Researcher: The target is a phosphatidic acid phosphatase type 2/haloperoxidase domain-containing protein from Dyadobacter sp. 50-39, with this sequence: MDRTPQQVKRVEFLGAIGYWPSTELLPNHPEYAQNLKDLFFEGSEILGNTCTADQYPRTATLLKGIMRDMRIMEFTIKYHYNRPRPYHLEPTLKPLTRIGSPSFASGHTLWAFLQAYTWSELLPQRRNEFIKLAEEIRRSREILGIHYPSDNEAARQISHKMLTYYFANKEFLKDFEAASVEWKTYK

The starting design is a 66-residue minibinder: MKEEEVDIKLEMMKYAKRKGLLSYATLEFMEDLDDFVENGFIPKSKNKKKMTEKEVEKLMKKIFGI

In silico complex, binder last:
Amino acid sequence: MDRTPQQVKRVEFLGAIGYWPSTELLPNHPEYAQNLKDLFFEGSEILGNTCTADQYPRTATLLKGIMRDMRIMEFTIKYHYNRPRPYHLEPTLKPLTRIGSPSFASGHTLWAFLQAYTWSELLPQRRNEFIKLAEEIRRSREILGIHYPSDNEAARQISHKMLTYYFANKEFLKDFEAASVEWKTYK
Amino acid sequence: MKEEEVDIKLEMMKYAKRKGLLSYATLEFMEDLDDFVENGFIPKSKNKKKMTEKEVEKLMKKIFGI
């Protein structure tokens, strides 16, 4: 396991960006600007600091929509199975952080792959970079000591299943097409 | 008077629909996804939590703020 000081700092950063309530994406919320940056984190990490909700408002609409659904799915699964986290079952484990919600499935991993698959459809030429970042986020949950590998693999597969449904959904396709227009001239 | 324990997943989904928290997901999709999870993944621990409808509502308000 990679626990150098630099890796710990990166892992904690990735954890802070990828976990926030969907209702905090309302314009009057005190942290709205930061939450909107967090919504676009994977995009800005790959495409640069001009990849923002202000520059790509239809992409923002799409990402908000899938994140809202994802948060409901995350918590319905979490409280249905109510899996204890690794450090709840093994007292000698020393996690880098602690989270009160159940372990199965990983919310950060669920979101990371759900949006990486979505970005990959918007910009197929950058697919490998989006997937690589999602894998880094996934690994960060295990390095933090807060998730089992099976929480993360389940989250990845659930994300892929959700995306398959979305591309069969007329309302999603409408918003996806609007977002795609924003990227027509991207090189 | 004792409050009845509920199907937590169903009550959370009903709350989400009532409060307009879903964007593209439908209850039908969520049911299909539940089948996918039940058939494809067995969590290492099965520590199912029991809650009343009132407790589910309080939890959802805490998580989502509404």

Where does it sit?

Modeller: On a mostly helical surface formed by target residues Gly65 to Tyr81 and Ala154 to Asp175, plus nearby loops. The binder brings three helices and their connecting loops to it. All the structures and binding outcomes here come from computer prediction, not measurement. Each variant is compared with the template, the best design so far.

Researcher: What does phenylalanine in place of Glu38 do? That second-helix glutamate hydrogen-bonds to the target's His80 and Tyr81.

Modeller: Predicted binding is essentially unchanged, so the template stays. The ring lies against target Thr76, Ile77 and His80, while its backbone bonds to Tyr81. The new packing may offset the lost polar contact.

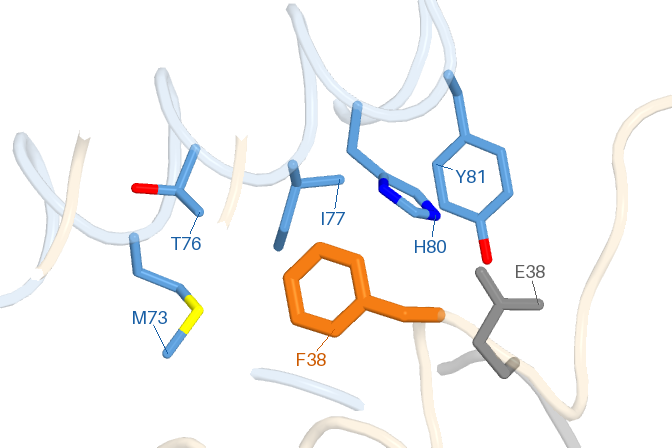
Phenylalanine in place of Glu38 near target His80 and Tyr81, with the old side chain gray, the new one orange and target residues blue. Throughout, dashed lines are the polar contacts of just the one model drawn; the text follows the consensus of the predictions, so the two can differ.

Researcher: And glutamine in place of Lys9, which rests against target His80 from the first helix?

Modeller: Predicted affinity holds about level, and the mutation is not kept. Glutamine touches target Thr76 and His80, while binder Glu38 loses its bond to His80. A positive charge seems dispensable here.

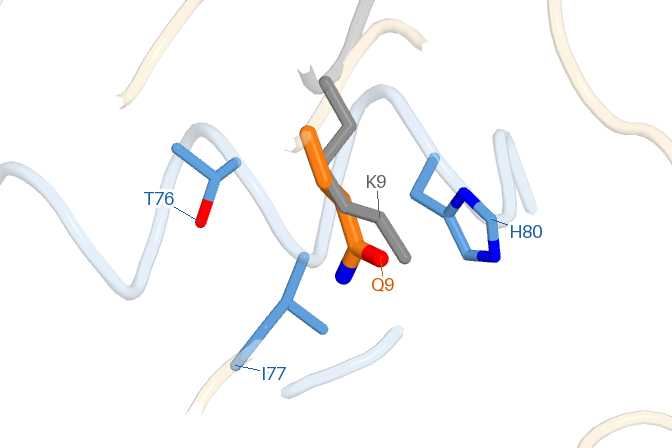
Glutamine in place of Lys9, with target Thr76, Ile77 and His80.

Researcher: What about asparagine in place of Ser45, a loop residue that only grazes target Tyr81 and Arg83?

Modeller: This is a better predicted binder and becomes the template. Asn45 reaches target Leu89, and its neighbours engage too: binder Lys46 meets target Tyr81, and the backbones of Lys44 and Asn47 hydrogen-bond to target Arg83 and Tyr81 respectively. The gain probably comes from the whole loop seating more closely.

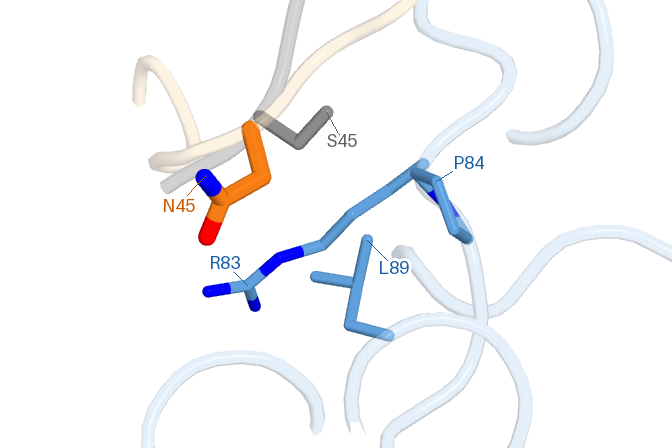
Asparagine in place of Ser45, with target Arg83, Pro84 and Leu89.

Researcher: Next is valine in place of Tyr24. This loop tyrosine lies among target Gly65, Ile66, Tyr166, Glu171 and Phe172, and hydrogen-bonds to Asp175 and, through its backbone, Asp69 and Asn169.

Modeller: Predicted affinity falls. Valine merely brushes target Asn169, and binder Gly20 and Ser23 lose their bonds to target Arg68 and Gly65. Lacking the ring's reach and its hydroxyl, valine probably cannot anchor the loop.

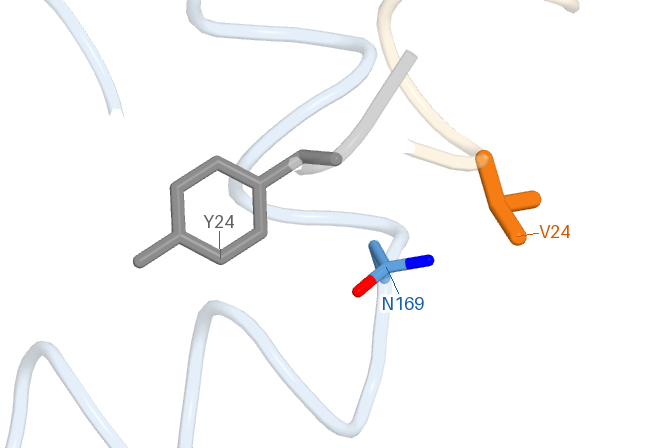
Valine in place of Tyr24 near target Asn169, with the old binder overlaid on the new pose.

Researcher: And serine in place of Ala25, which touches target Asp69 and bonds to it through the backbone?

Modeller: That variant is predicted to bind worse. Serine keeps those contacts, but the second helix rearranges, with binder Met30 leaving target Ile72 and Leu33 leaving Met73 and Lys161. A hydroxyl may be awkward in this close fit.

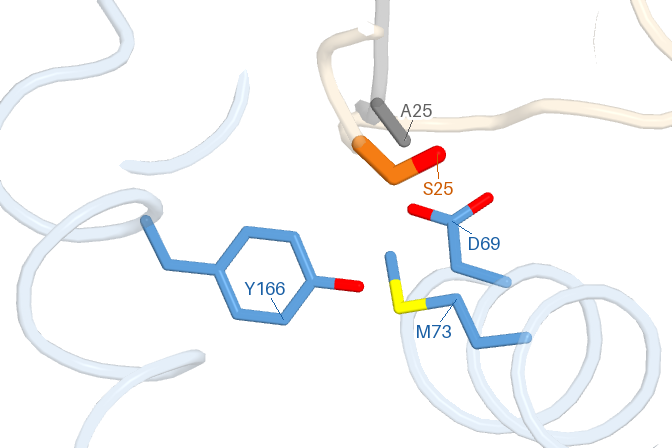
Serine in place of Ala25, with target Asp69, Met73 and Tyr166.

Researcher: What happens with histidine in place of Glu38, the hydrogen-bonding partner of target His80 and Tyr81?

Modeller: Predicted binding is reduced. Histidine hardly reaches Tyr81, and binder Lys48 also comes away from that ring. Unlike phenylalanine, it gives up the glutamate's bonds without finding packing of its own, which likely explains the difference.

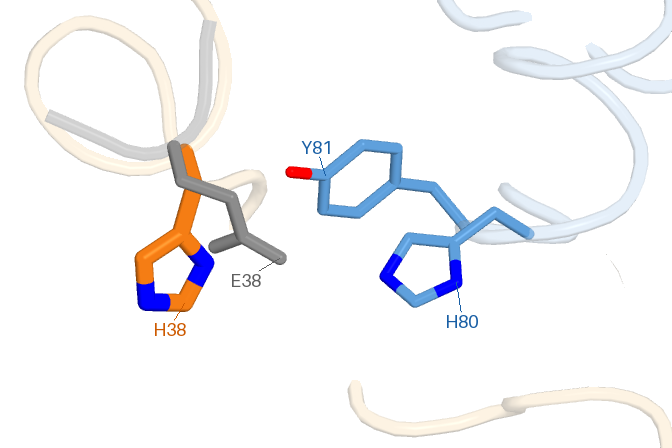
Histidine in place of Glu38, with target His80 and Tyr81.

Researcher: Take tyrosine in place of Met12 together with aspartate in place of Lys46. The first-helix methionine lies on target Phe75, Thr76 and Tyr79, and the loop lysine on Tyr81.

Modeller: The result is a far poorer predicted binder. Both new residues keep the same partners, though binder Lys48 loses a hydrogen bond to target His80. That hardly accounts for so large a drop. A stiff ring or the reversed charge could be responsible, but the pair cannot be separated.

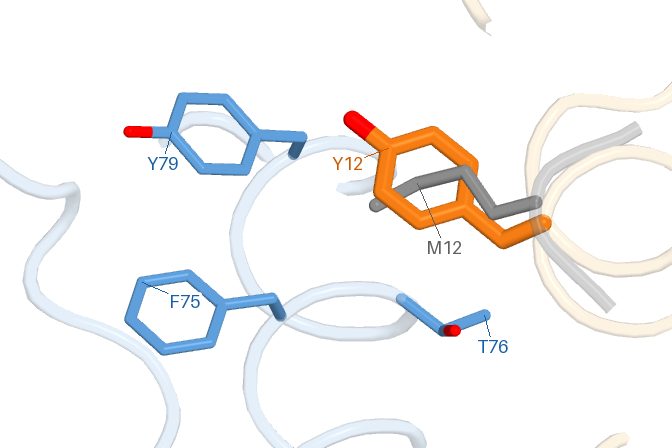
Tyrosine in place of Met12, with target Phe75, Thr76 and Tyr79.

Researcher: How about leucine in place of Lys9? In this template, the lysine touches target Thr76 and hydrogen-bonds to His80.

Modeller: Predicted affinity goes down. Leucine touches both but cannot make the bond, and binder Met12 slips off target Tyr79 as packing shifts along the second helix too. Its branched bulk may disturb how the first helix sits.

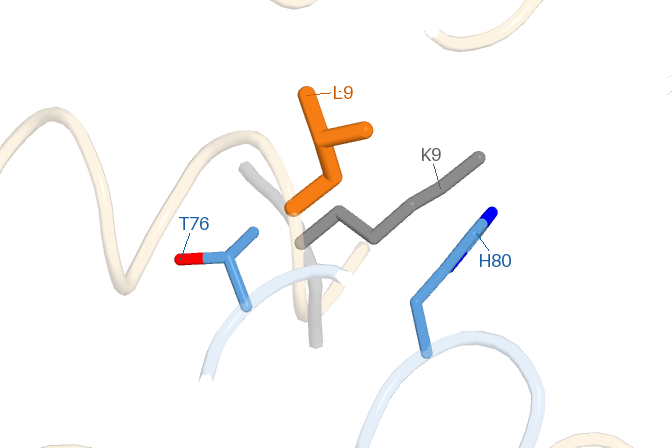
Leucine in place of Lys9, with target Thr76 and His80.

Researcher: And tyrosine in place of Lys9, with glutamate in place of Lys48? Both lysines hydrogen-bond to target His80, and Lys48 also lies against Tyr81 from its loop.

Modeller: Together they are predicted to bind worse. Tyr9 retains only target Thr76, Glu48 makes just glancing contact, and binder Met12 again leaves target Tyr79. Loosening around His80 is a plausible cause, though neither mutation is isolated.

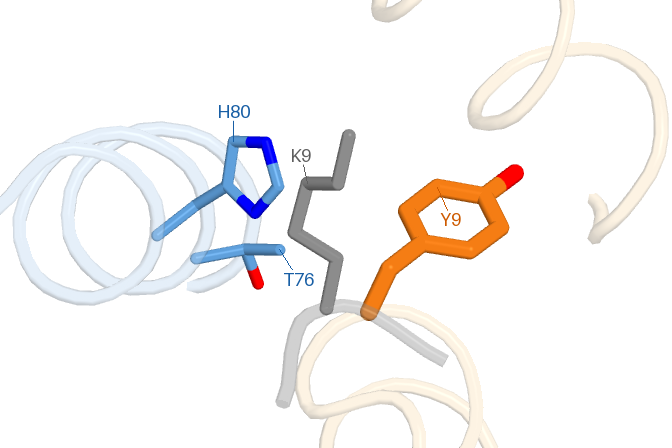
Tyrosine in place of Lys9, with target Thr76 and His80.

Researcher: What of leucine in place of Ala16, where the first helix meets target Ile72?

Modeller: Predicted affinity falls sharply. Leucine still touches Ile72, but binder Lys9, Met12 and Gly20 lose contacts with target His80, Tyr79 and Arg68 respectively. The larger side chain probably wedges the helix away, even though the partner is hydrophobic.

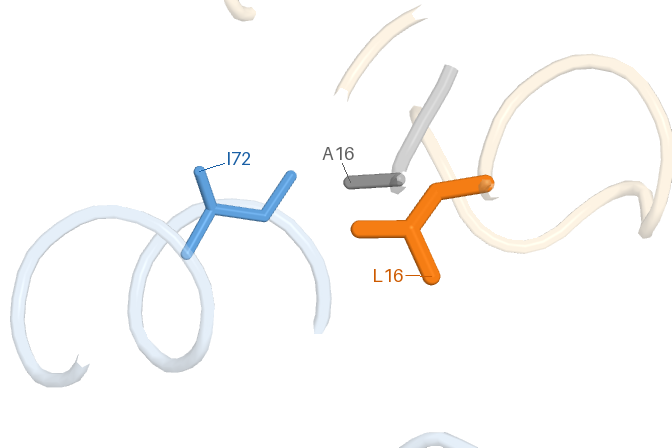
Leucine in place of Ala16 near target Ile72, with the old binder overlaid on the new pose.

Researcher: Then proline in place of Lys9, the residue beside target Thr76 and bonded to His80?

Modeller: Predicted binding is improved, and this becomes the template, with Asn45 retained. Proline touches only His80, and binder Phe36 loses target Gln157, so the contacts do not explain the gain. Proline often disrupts helices, but here its compact, rigid ring may set a useful local shape. The lysine's hydrogen bond appears expendable.

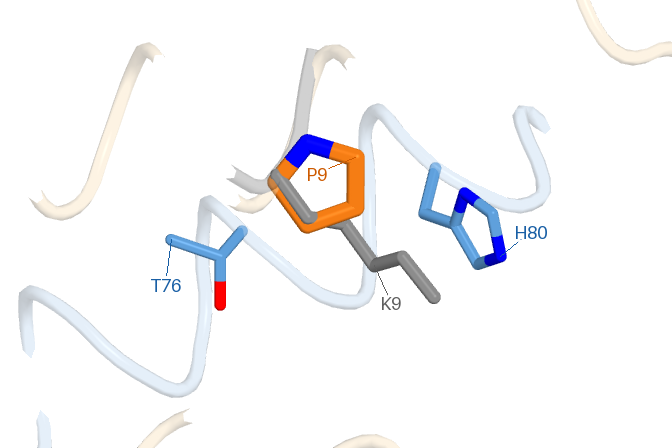
Proline in place of Lys9, with target Thr76 and His80.

Researcher: What does methionine in place of Asp32 do? The aspartate sits on the second helix against target Tyr165.

Modeller: It makes a poorer predicted binder. Methionine adds target Lys161 and Met162, and binder Asp35 forms a salt bridge with Lys161. However, binder Met30 and Leu33 both leave target Met73, and Met30 leaves Ile72. Contact at the edge seems to come at the expense of central packing.

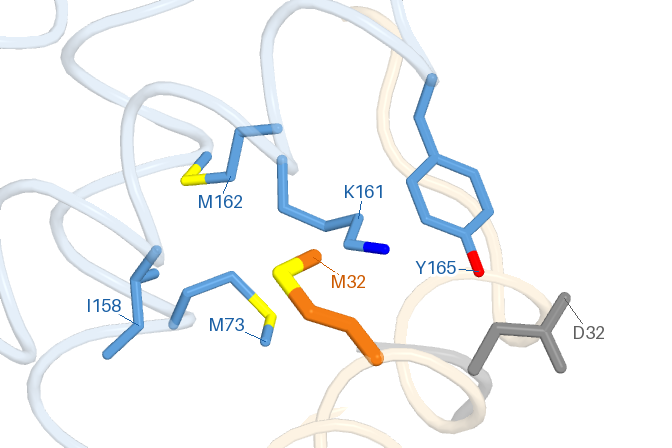
Methionine in place of Asp32, with target Met73, Ile158, Lys161, Met162 and Tyr165.

Researcher: Consider isoleucine in place of Phe36 plus aspartate in place of Asn47. The second-helix phenylalanine covers target Ile158 and Lys161, and the asparagine's backbone bonds to Tyr81 and Asn82.

Modeller: Predicted binding is reduced. Ile36 keeps the same partners, whereas Asp47 loses its backbone bonds and scarcely meets Asn82. Binder Met30 and Leu33 lose some packing as well. The released loop may matter, but the smaller side chain at 36 could also contribute.

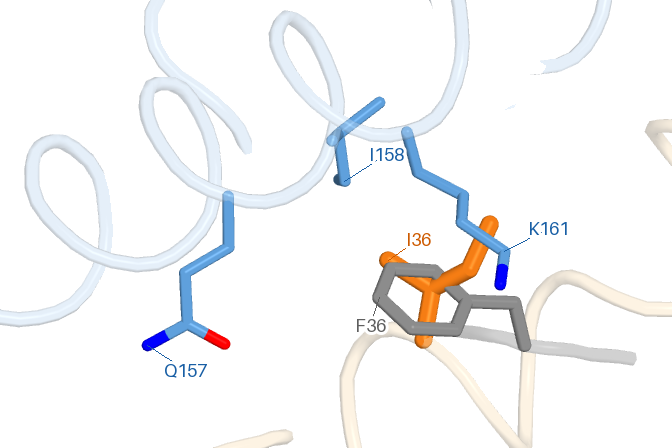
Isoleucine in place of Phe36, with target Gln157, Ile158 and Lys161.

Researcher: And isoleucine in place of Met13, which only skims target Thr76 from the first helix?

Modeller: Predicted affinity is much the same, so the template keeps methionine. Isoleucine settles against Thr76 and nothing else shifts, suggesting that either hydrophobic side chain serves.

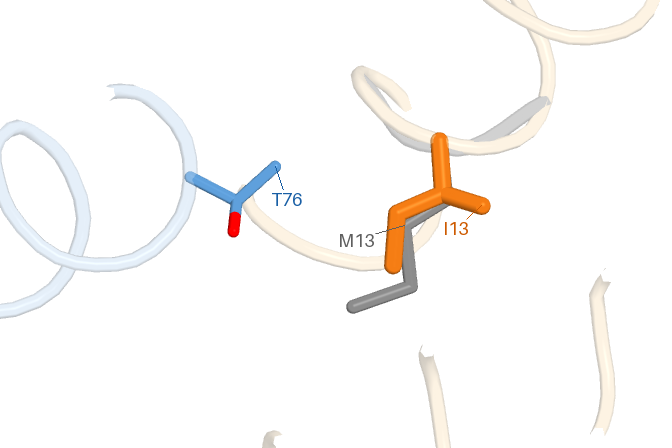
Isoleucine in place of Met13, with target Thr76.

Researcher: What about glycine in place of Ala16 with phenylalanine in place of Leu33? The alanine meets target Ile72, and the leucine sits among Met73, Ile158, Lys161, Met162 and Tyr165.

Modeller: This pair is predicted to bind worse. Glycine all but loses Ile72, as does binder Met30, while Phe33 trades target Tyr165 for Ile77. Glycine may leave a gap and loosen its helix, or the ring may crowd the second helix. Either could be the cause.

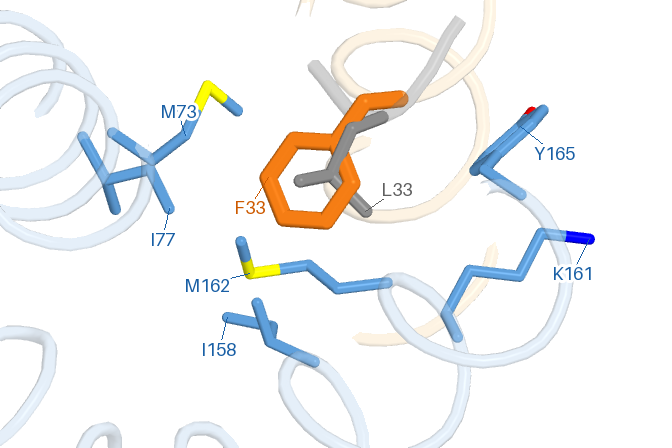
Phenylalanine in place of Leu33, with target Met73, Ile77, Ile158, Lys161, Met162 and Tyr165.

Researcher: On the third helix, Leu59 leans on target Tyr79. What happens with phenylalanine in place of Leu59?

Modeller: Predicted affinity drops steeply. Phenylalanine touches Tyr79, but binder Met12 and Ile63 both lose it. The larger ring probably breaks up a cluster in which the first and third helices share that tyrosine.

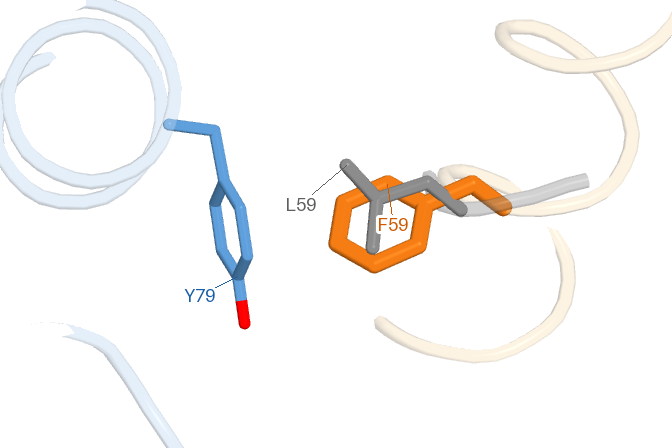
Phenylalanine in place of Leu59, with target Tyr79.

Researcher: And tyrosine in place of Pro9, which rests on target His80?

Modeller: The variant is predicted to bind much worse. Tyrosine spreads over target Thr76, Ile77 and His80, yet binder Met12, Ala16 and Gly20 lose their holds on target Tyr79, Ile72 and Arg68, despite new contacts in the following loop. As with leucine, bulk here seems to displace the first helix.

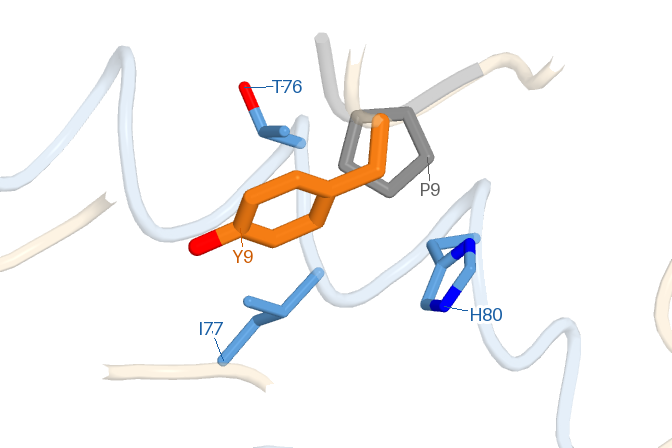
Tyrosine in place of Pro9, with target Thr76, Ile77 and His80.

Researcher: What about arginine in place of Asp34 with lysine in place of Glu53? The second-helix aspartate just brushes target Ile77, and the third-helix glutamate has no stable target contact.

Modeller: Predicted affinity rises, and both mutations enter the template. Arg34 only grazes target His80, and Lys53 still has no steady partner. Elsewhere, binder Pro9, Met13 and Phe36 gain target Thr76, Met73 and Gln157 respectively, while Met30, Leu33 and Ile63 each shed some packing. The added positive charge may act indirectly, but the contacts give no clear explanation, and neither mutation can take the credit alone.

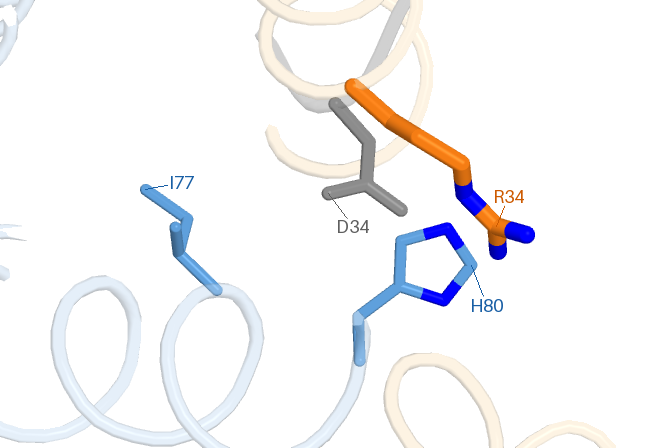
Arginine in place of Asp34, with target Ile77 and His80.

Researcher: Which design is best overall?

Modeller: That last template, carrying Pro9, Arg34, Asn45 and Lys53. It is a far better predicted binder than the start, with a confidently modelled interface. Its sequence is: MKEEEVDIPLEMMKYAKRKGLLSYATLEFMEDLRDFVENGFIPKNKNKKKMTKKEVEKLMKKIFGI

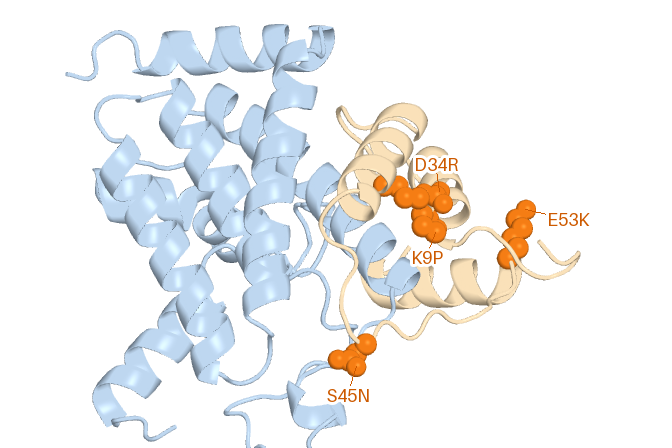
The final complex, with the target pale blue, the binder pale orange and side chains that differ from the start as orange spheres.

Researcher: So what does this target want from a binder?

Modeller: The predictions favor closely fitted hydrophobic packing with a loop anchored on either side. Binder Met12, Leu59 and Ile63 cover target Phe75 and Tyr79, and a small Ala16 fits against Ile72. Phe29, Leu33, Phe36 and Val37 supply nonpolar side chains to the surface around target Met73, Ile158 and Met162.

In one loop, they favor tyrosine at 24, reaching target Phe172 and Asp175, with alanine at 25 against Asp69. In the other, they favor asparagine at 45, with backbone bonds from Lys44 and Asn47 to the target's Tyr81 to Arg83 stretch. Near target His80, proline fares best at 9, and either glutamate or phenylalanine serves at 38. Arg34 and Lys53 are supported only as a pair.

The predictions argue against shrinking Tyr24, and against serine at 25, methionine at 32 or histidine at 38. Above all, they disfavor bulky replacements at 9, 16 and 59, which keep or add local contacts while their neighbours lose hold of the target.